# Nanobody variants against an acidic surface of a Thiohalophilus isomerase

The binder covers an acidic patch of helices and adjoining loops on 5-carboxymethyl-2-hydroxymuconate isomerase from Thiohalophilus, where aspartates and glutamates lie among polar and aliphatic side chains. It is a nanobody of 126 residues. All structures and shifts in binding described here are computed predictions, not measurements.

Target sequence: MPHLIIEYSVDCIDEQQAVTMVDAVFDTAKASGLFETRNIKSRAIPISAYRLGVEGRGFVCVRCRIHAGRSSEQKKQLSGEVVRALRELELGVAAITAEVVDMDPASYTRYYVD

Starting nanobody: EVQLVESGGGLVQPGGSLRLSCAASGFFIEDRIMYWVRQAPGKGLEWVATIMLKSGKTYYVDSVKGRFTISRDNAKKSLYLQMNSLRAEDTAVYYCARRNKNRGPRRSAAERFQYRGQGTLVTVSS

Here is the predicted structure of the unmutated complex.
Amino acid sequence: MPHLIIEYSVDCIDEQQAVTMVDAVFDTAKASGLFETRNIKSRAIPISAYRLGVEGRGFVCVRCRIHAGRSSEQKKQLSGEVVRALRELELGVAAITAEVVDMDPASYTRYYVD
Amino acid sequence: EVQLVESGGGLVQPGGSLRLSCAASGFFIEDRIMYWVRQAPGKGLEWVATIMLKSGKTYYVDSVKGRFTISRDNAKKSLYLQMNSLRAEDTAVYYCARRNKNRGPRRSAAERFQYRGQGTLVTVSS
């Protein structure tokens, strides 16, 4: 862990912006000091079917899946820094949101290839 | 009023280096996110690099990471692209650009980067 999962409006966000979002969110997680860099996984998923209460501009949503045990303050700081980093990119979407989702360490398994 | 003028292109052998320059007028480059984009013969416009207005953070398309460096000199109103370890597939017309704001459904790359100069040709060949 962590898994930083970005969902975005594919009709409003192009490839340049998607690559930049992945890198910006990765760098935010690295700068937080909460994780070993080798464990950080950042990715973006294009969403083609969606509807928003605010029409015409699209969205970006980030789920930060991390091991349970961080304080509420640490989690809020992480999600706040993710939103700030994405706002700097001037994406032009109506909504940028982020949340932290606790993962159970007891059910998480990993294997890294040498 | 807003003008961007690219220079520094030329013919270079594979593995060589070039430094592109972009002179900006009519705005302060530190007040905008600035980009390098390129167009290879017979292909569409491709994003290459970004430099952020305040943080100065840089981002690159994967194919140029570790080889290209975007930078700026605010006093000279200039943007630069240092290109090292050039490959044949880097052959293109290079443009410095500003990006249009997204205000709804995605547009072509040419429309997204419509604020660009005339370009400077980089040819990487033996």
């Amino acid at each position: 862990m962590p898994h930083l999962i970005i969902e975005y409006s594919v009709d409003c966000i192009d490839e340049q912006q998607a690559v930049t979002m992945v890198d910006a969110v990765f760098d935010t997680a690295k700068a937080s000091g909460l994780f070993e860099t080798r464990n950080i996984k950042s990715r973006a998923i294009p969403i083609s079917a969606y509807r928003l209460g605010v029409e015409g501009r699209g969205f970006v949503c980030v789920r930060c899946r991390i091991h349970a045990g961080r304080s509420s303050e640490q989690k809020k700081q992480l999600s706040g820094e993710v939103v700030r980093a994405l706002r700097e990119l001037e994406l032009g979407v109506a909504a940028i949101t982020a949340e932290v989702v606790d993962m159970d360490p007891a059910s998480y398994t990993r294997y890294y290839v040498d | 009023e807003v003008q961007l003028v690219e220079s520094g292109g030329g013919l270079v052998q594979p593995g060589g280096s070039l430094r592109l320059s972009c002179a900006a007028s009519g705005f302060f480059i530190e007040d905008r996110i600035m980009y390098w984009v390129r167009q290879a013969p017979g292909k569409g416009l491709e994003w290459v690099a970004t430099i952020m207005l305040k943080s100065g953070k840089t981002y690159y398309v994967d194919s140029v990471k570790g080889r290209f460096t975007i930078s700026r000199d605010n006093a000279k109103k200039s943007l630069y692209l240092q290109m090292n370890s050039l490959r044949a597939e880097d052959t293109a017309v290079y443009y410095c650009a500003r990006r249009n704001k997204n205000r709804g459904p995605r547009r072509s790359a040419a429309e997204r980067f419509q604020y660009r100069g005339q370009g400077t040709l980089v040819t990487v060949s033996s």

Numbering is sequential along each chain and follows no antibody scheme. The target's helices contribute Gln16, Gln17, Val19, Thr20, Asp23, Ala24, Asp27, Glu88 and Leu89 to the site, and its loops add Val10 through Asp14, and Glu90. Each round changes the binder and compares the result with the parent sequence, the best design up to that point.

## 1. Y35R + S55F

The predicted verdict on Y35R + S55F is strongly detrimental. In the parent sequence, Tyr35 in CDR1 grazes the target's Gln16, and Ser55 in CDR2 hydrogen-bonds to its Glu88. The variant cannot be placed reliably on the target. Phenylalanine cannot make serine's side-chain hydrogen bond, but either change could be responsible.

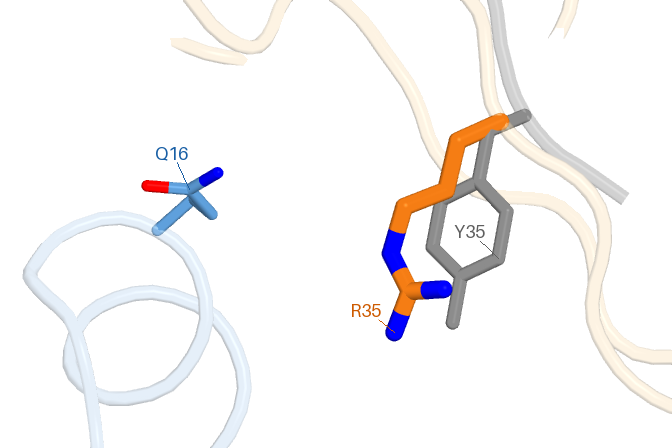
Y35R is shown near target Gln16, with the old side chain gray, the new one orange and the target blue. Here and below, any dashes link polar atoms that lie close in one sampled model; the description keeps to bonds found in a majority of the models.

## 2. Y59F

For the binder carrying Y59F, modelled association is disfavored relative to the parent sequence. Tyr59 in CDR2 rests against the target's helical residues Thr20, Asp23, Ala24 and Leu89, as does phenylalanine. The contacts do not explain the loss, although the missing hydroxyl may suit this partly polar surface.

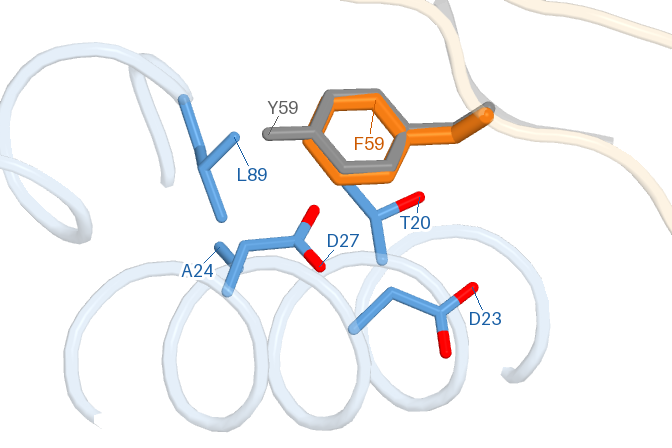
Y59F is shown with target Thr20, Asp23, Ala24, Asp27 and Leu89.

## 3. I33V

Predicted binding after I33V is far worse than that of the parent sequence. Ile33 in CDR1 lies against the target's Glu90, whereas the valine variant has no dependable bound arrangement. Valine keeps the branching but is one carbon smaller, which suggests that reach matters here.

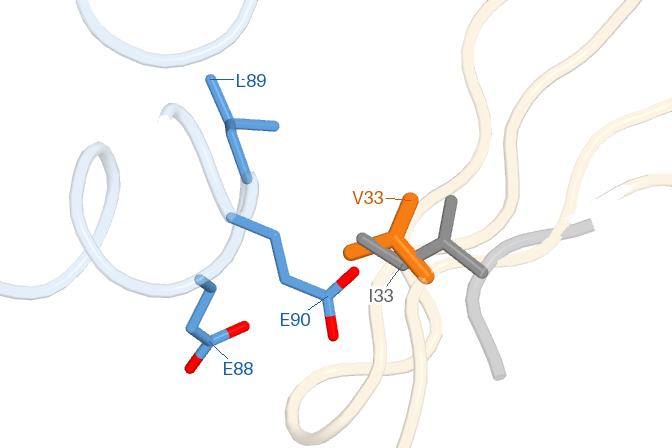
I33V is shown with target Glu88, Leu89 and Glu90.

## 4. M52L

The M52L change is computed to be beneficial. Both side chains at this CDR2 position contact the target's Glu88 and Leu89, and the binder's Lys57 gains a salt bridge to Glu88. The less flexible leucine may settle the loop against the helix. M52L is carried forward.

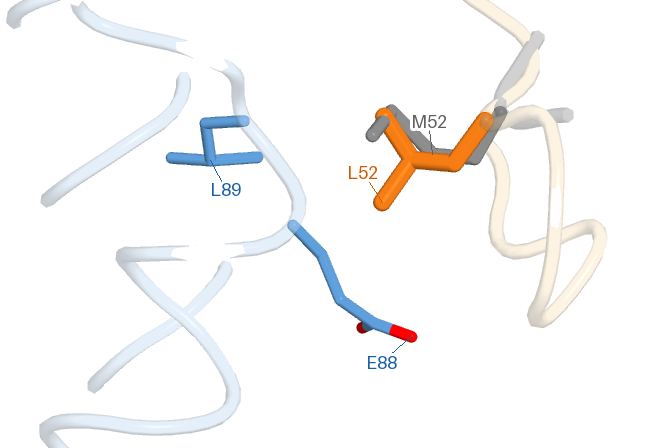
M52L is shown with target Glu88 and Leu89.

## 5. L52Q + R99Q

With L52Q + R99Q, predicted association is heavily disfavored relative to the parent sequence. Gln52 hydrogen-bonds to the backbone of target Glu88 but gives up Leu89. In CDR3, Arg99 has a salt bridge to target Asp14 and hydrogen bonds to Gln16 and Gln17, while Gln99 only brushes Glu90.

The binder's Pro105 also leaves target Asp11 and Asp14, and a new salt bridge from binder Arg32 to Glu90 evidently does not compensate. The lost positive charge is a plausible cause, but neither change is isolated.

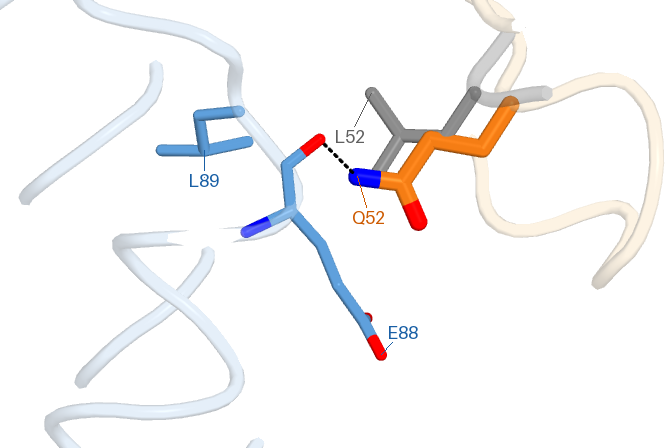
L52Q is shown with target Glu88 and Leu89.

## 6. Y59K + P105L

Binding after Y59K + P105L is expected to be far worse than that of the parent sequence. The changes remove the binder's aromatic ring from the target helices and its CDR3 proline from target Val10, Asp11, Ile13 and Asp14. No trustworthy complex emerges, so this round alone cannot divide the cost between them.

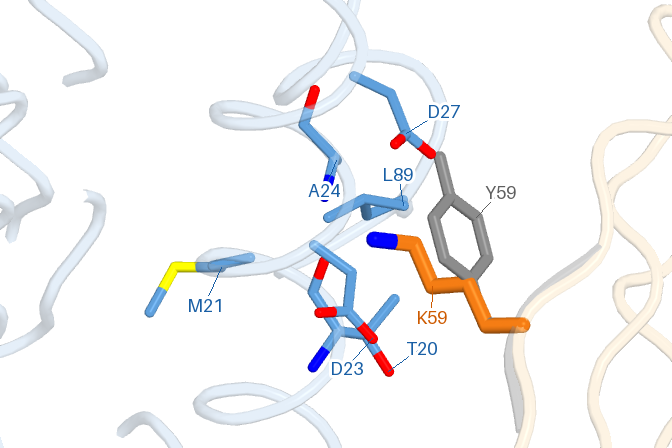
Y59K, laid onto the earlier design's pose, is shown with target Thr20, Met21, Asp23, Ala24, Asp27 and Leu89.

## 7. I33V

Tested with Leu52 now present, I33V is again predicted to be strongly detrimental. Ile33 reaches both Leu89 and Glu90 of the target, but valine keeps only Glu90, and the binder's Pro105 loses target Asp14. The shorter side chain seems to give up useful hydrophobic contact.

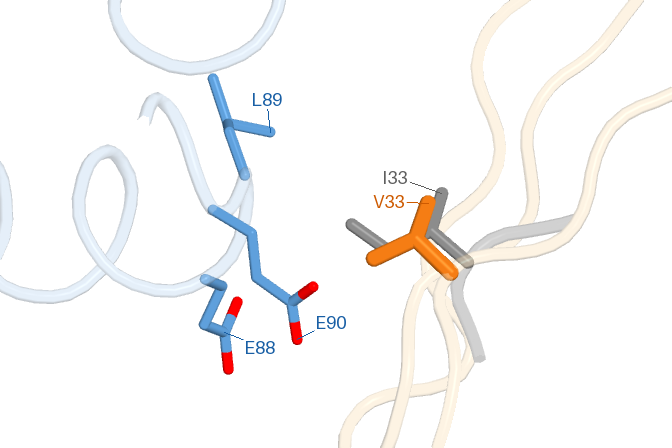
I33V is shown beside target Glu88, Leu89 and Glu90.

## 8. L52N + S55K

For the binder carrying L52N + S55K, computed association is much less favorable than for the parent sequence. Asn52 loses target Leu89 and scarcely reaches Glu88. Lys55 touches Glu88 without serine's hydrogen bond and brings its positive charge close to the target's Arg84. The binder's Pro105 also loses Asp11 and Asp14. Repulsion and poorer packing may both contribute.

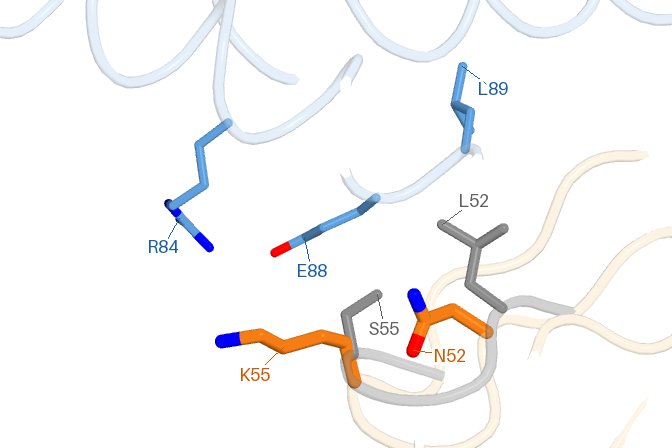
S55K and L52N are shown with target Arg84, Glu88 and Leu89.

## 9. L53G

Modelled binding after L53G is better than that of the parent sequence. Leu53 in CDR2 only skims the target's Glu90, and glycine makes no lasting contact, so the contacts leave the gain unexplained. Glycine may allow the loop a more suitable backbone shape. L53G joins M52L in the parent sequence.

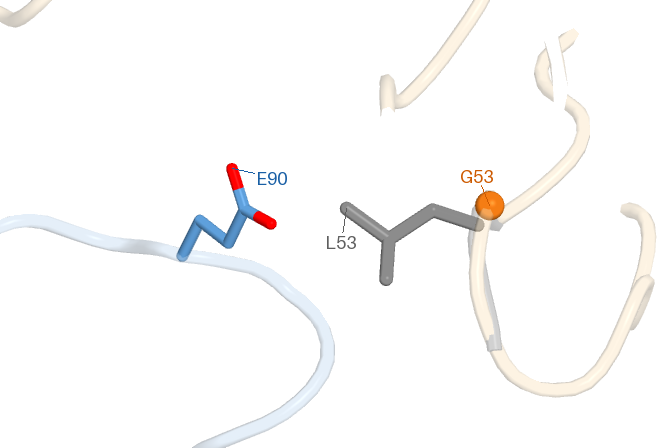
L53G is shown with target Glu90.

## 10. Y59L

The computed verdict on Y59L is severely detrimental. Tyr59 spans target Thr20, Asp23, Ala24 and Leu89, and with leucine the binder's placement becomes uncertain. Hydrophobic character alone appears unable to replace the broad, flat ring.

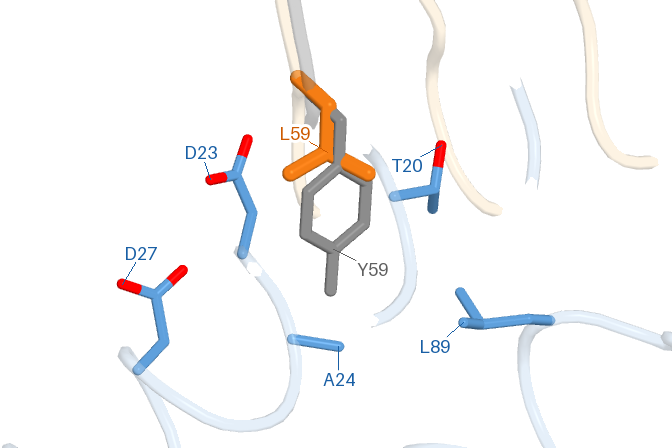
Y59L is shown with target Thr20, Asp23, Ala24, Asp27 and Leu89.

## 11. I33R

With I33R, association is predicted to be strongly disfavored relative to the parent sequence. Ile33 sits against target Leu89 and Glu90, and the variant yields no reliable complex. Although arginine could in principle pair with the glutamate, this result and those for valine suggest that the position needs a closely fitting nonpolar group.

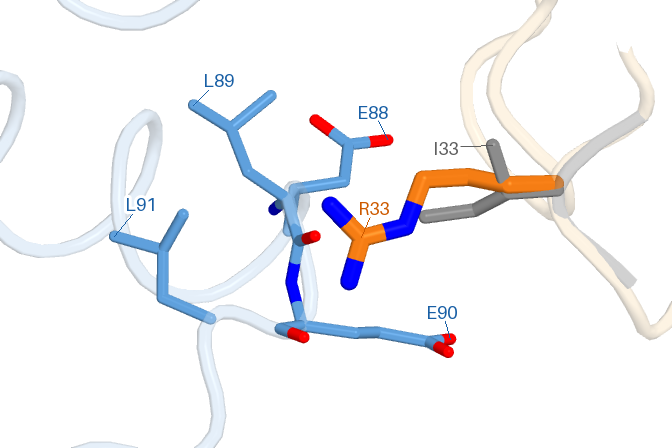
I33R, laid onto the earlier design's pose, is shown with target Glu88, Leu89, Glu90 and Leu91.

## 12. Y59Q

Expected binding after Y59Q is far worse than that of the parent sequence. Tyrosine's contact with the target helices gives way to an ill-defined interface. Glutamine can form hydrogen bonds, but polarity without the ring seems no more adequate than leucine's aliphatic bulk.

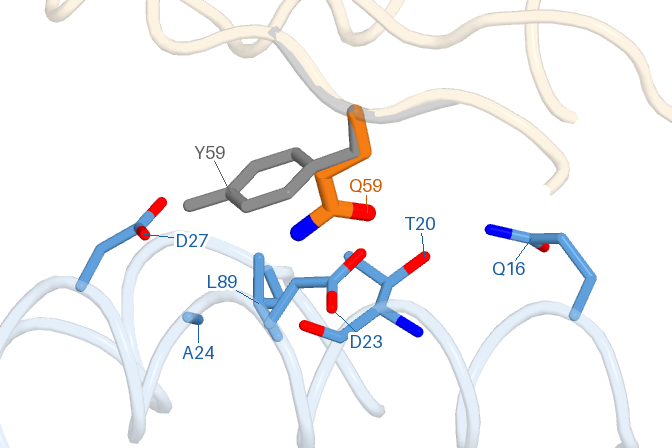
Y59Q, laid onto the earlier design's pose, is shown with target Gln16, Thr20, Asp23, Ala24, Asp27 and Leu89.

## 13. P105L

On its own, P105L is predicted to be inconsequential. In the current parent sequence Pro105 leans on target Asp11, which leucine touches only lightly. This tolerance points to Y59K as the likelier cause of the loss in round 6, although the background differs. Proline is retained.

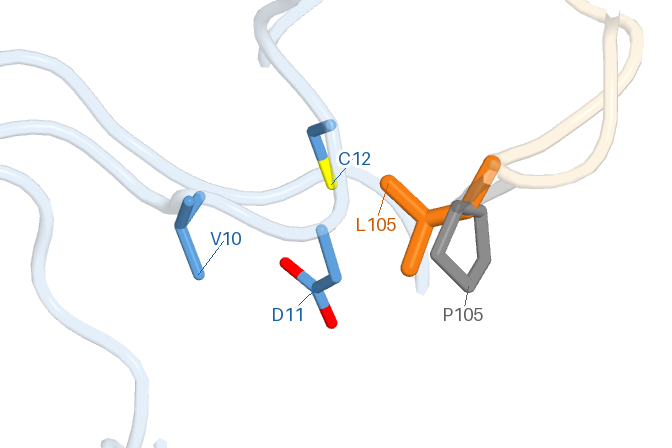
P105L is shown with target Val10, Asp11 and Cys12.

## 14. R99K + N102D

For the binder carrying R99K + N102D, modelled association is on par with the parent sequence. Lys99 keeps the salt bridge to target Asp14 and the hydrogen bond to Gln16, but loses Gln17. Also in CDR3, Asn102 hydrogen-bonds to target Gln17 and the Cys12 backbone, whereas Asp102 has no persistent partner. The retained charge pair may matter more than the lost bonds. Neither change is kept.

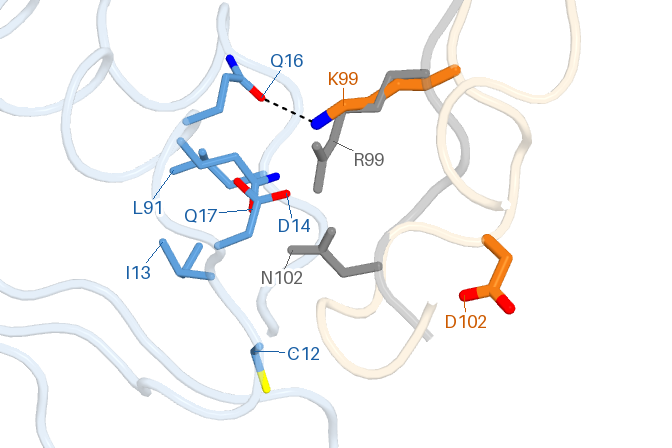
R99K and N102D are shown with target Cys12, Ile13, Asp14, Gln16, Gln17 and Leu91.

## 15. L52T + R107A

Predicted binding after L52T + R107A is better than that of the parent sequence. Thr52 gives up target Leu89 but stays against Glu88 and hydrogen-bonds to it, and the binder's Ile33 gains a backbone hydrogen bond to Glu90. Binder Lys57 loses its salt bridge to Glu88, and Arg99 its hydrogen bond to Gln17.

Neither arginine nor alanine at CDR3 position 107 holds a target contact. Threonine's compact hydroxyl-bearing side chain may suit the glutamate, but an indirect effect of R107A cannot be excluded. Both changes are carried forward.

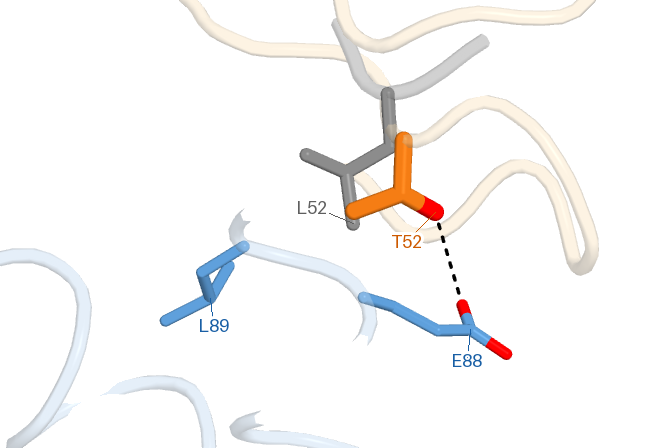
L52T is shown with target Glu88 and Leu89.

## 16. Y59L

In the new background, Y59L is again computed to be highly detrimental. Leucine keeps target Thr20 and Asp23 but falls short of Ala24 and Leu89. The binder's Thr52 no longer nestles against Glu88, and its framework Lys65 loses a salt bridge to Asp23. By spanning both helical segments, tyrosine may help hold these neighboring contacts in place.

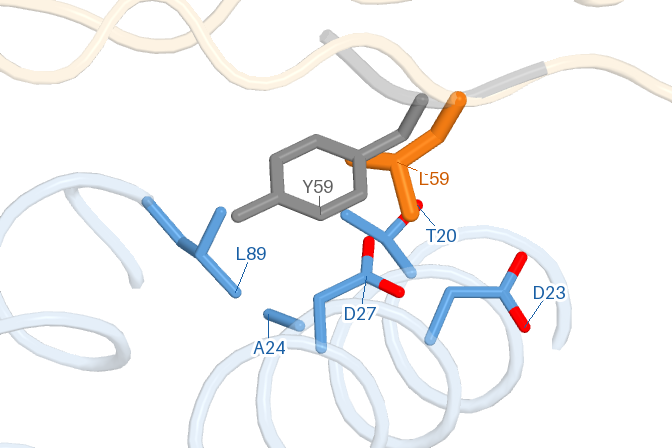
Y59L is shown beside target Thr20, Asp23, Ala24, Asp27 and Leu89.

## 17. R99G

With R99G, predicted association is greatly disfavored relative to the parent sequence. Glycine forfeits arginine's salt bridge to target Asp14, hydrogen bond to Gln16 and contact with Gln17. The binder's Pro105 comes away from Asp11, Ile13 and Asp14, while its Arg112 picks up Gln17. Together with the glutamine and lysine variants, this suggests that a long, positive side chain anchors CDR3 to the acidic target loop.

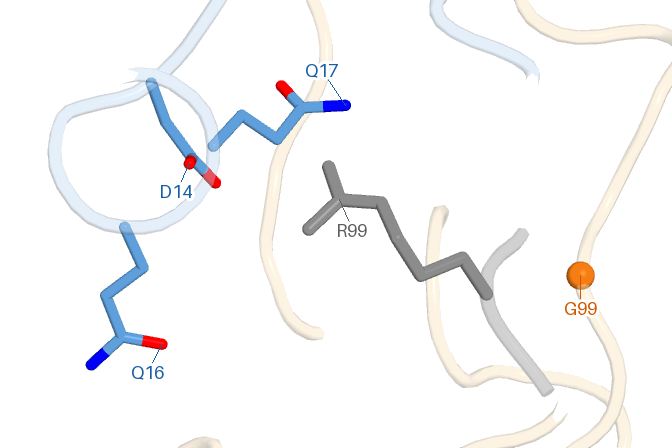
R99G is shown with target Asp14, Gln16 and Gln17.

## 18. R32K

Computed binding after R32K is about equal to that of the parent sequence. Either side chain at this CDR1 position makes only glancing contact with target Glu90, so an exchange that preserves charge probably disturbs little. Arg32 stays.

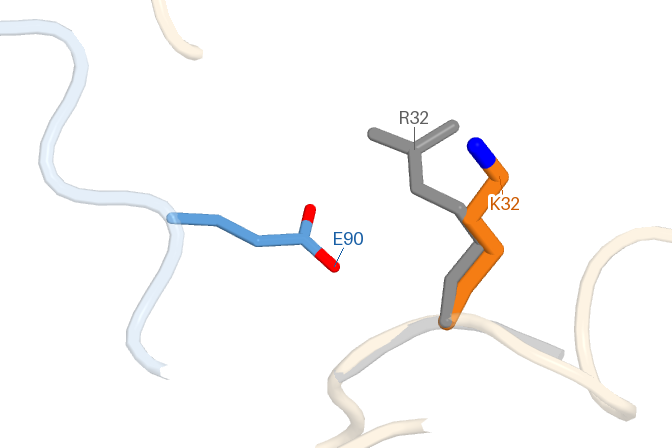
R32K is shown with target Glu90.

## 19. K54H

The predicted effect of K54H is negligible. Lys54 in CDR2 hardly reaches target Glu88, whereas histidine rests against it and hydrogen-bonds to target Arg84. The contacts do not reveal why these additions bring no net gain, and the change is not adopted.

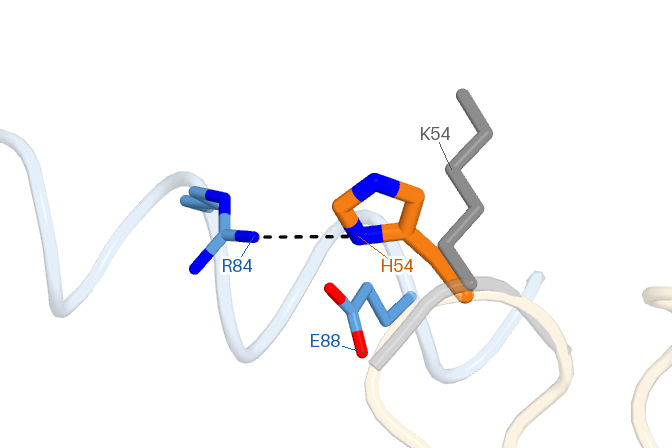
K54H is shown with target Arg84 and Glu88.

## The final design and what the target favors

The best design carries M52T + L53G + R107A relative to the starting nanobody. It is predicted to bind far better than the start, and its interface is modelled with confidence.

Final sequence: EVQLVESGGGLVQPGGSLRLSCAASGFFIEDRIMYWVRQAPGKGLEWVATITGKSGKTYYVDSVKGRFTISRDNAKKSLYLQMNSLRAEDTAVYYCARRNKNRGPRASAAERFQYRGQGTLVTVSS

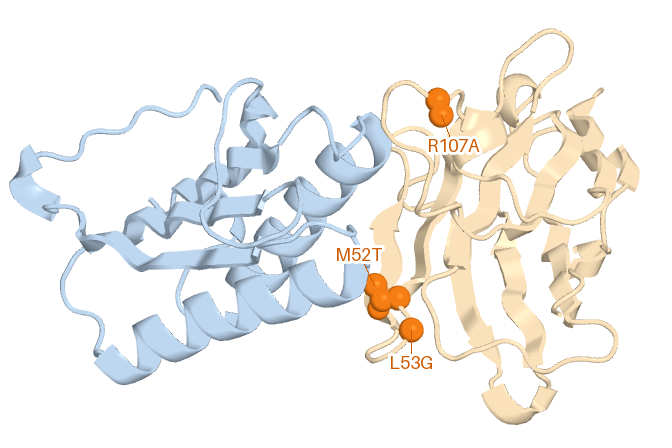
The whole final complex is shown with the target pale blue, the binder pale orange and the side chains that differ from the start as orange spheres.

The predictions favor a binder built around positions 59, 33 and 99. Tyr59 lays an aromatic ring across target Thr20, Asp23, Ala24 and Leu89, and even phenylalanine is a poorer substitute. Ile33 supplies a nonpolar side chain long enough to reach target Leu89 as well as Glu90. Position 99 calls for a positive charge directed at target Asp14, from arginine or, judging by a paired change, lysine. Salt bridges from binder Lys65 to Asp23 and Arg112 to Asp14, and contacts from Trp47 and Phe113 to target Gln16, also feature but are untested.

Near target Glu88, the favored design has small hydrogen-bonding side chains, Thr52 and Ser55, with glycine at 53, although threonine's benefit is not separated from that of R107A. Binder positions 32, 54 and 105 tolerate the single changes tried. The predictions argue against removing the ring at 59, shortening or charging residue 33, neutralizing residue 99 and, less certainly, placing a bulky or positive side chain at 55. Acidic as this surface is, added positive charge does not appear to substitute for a close fit.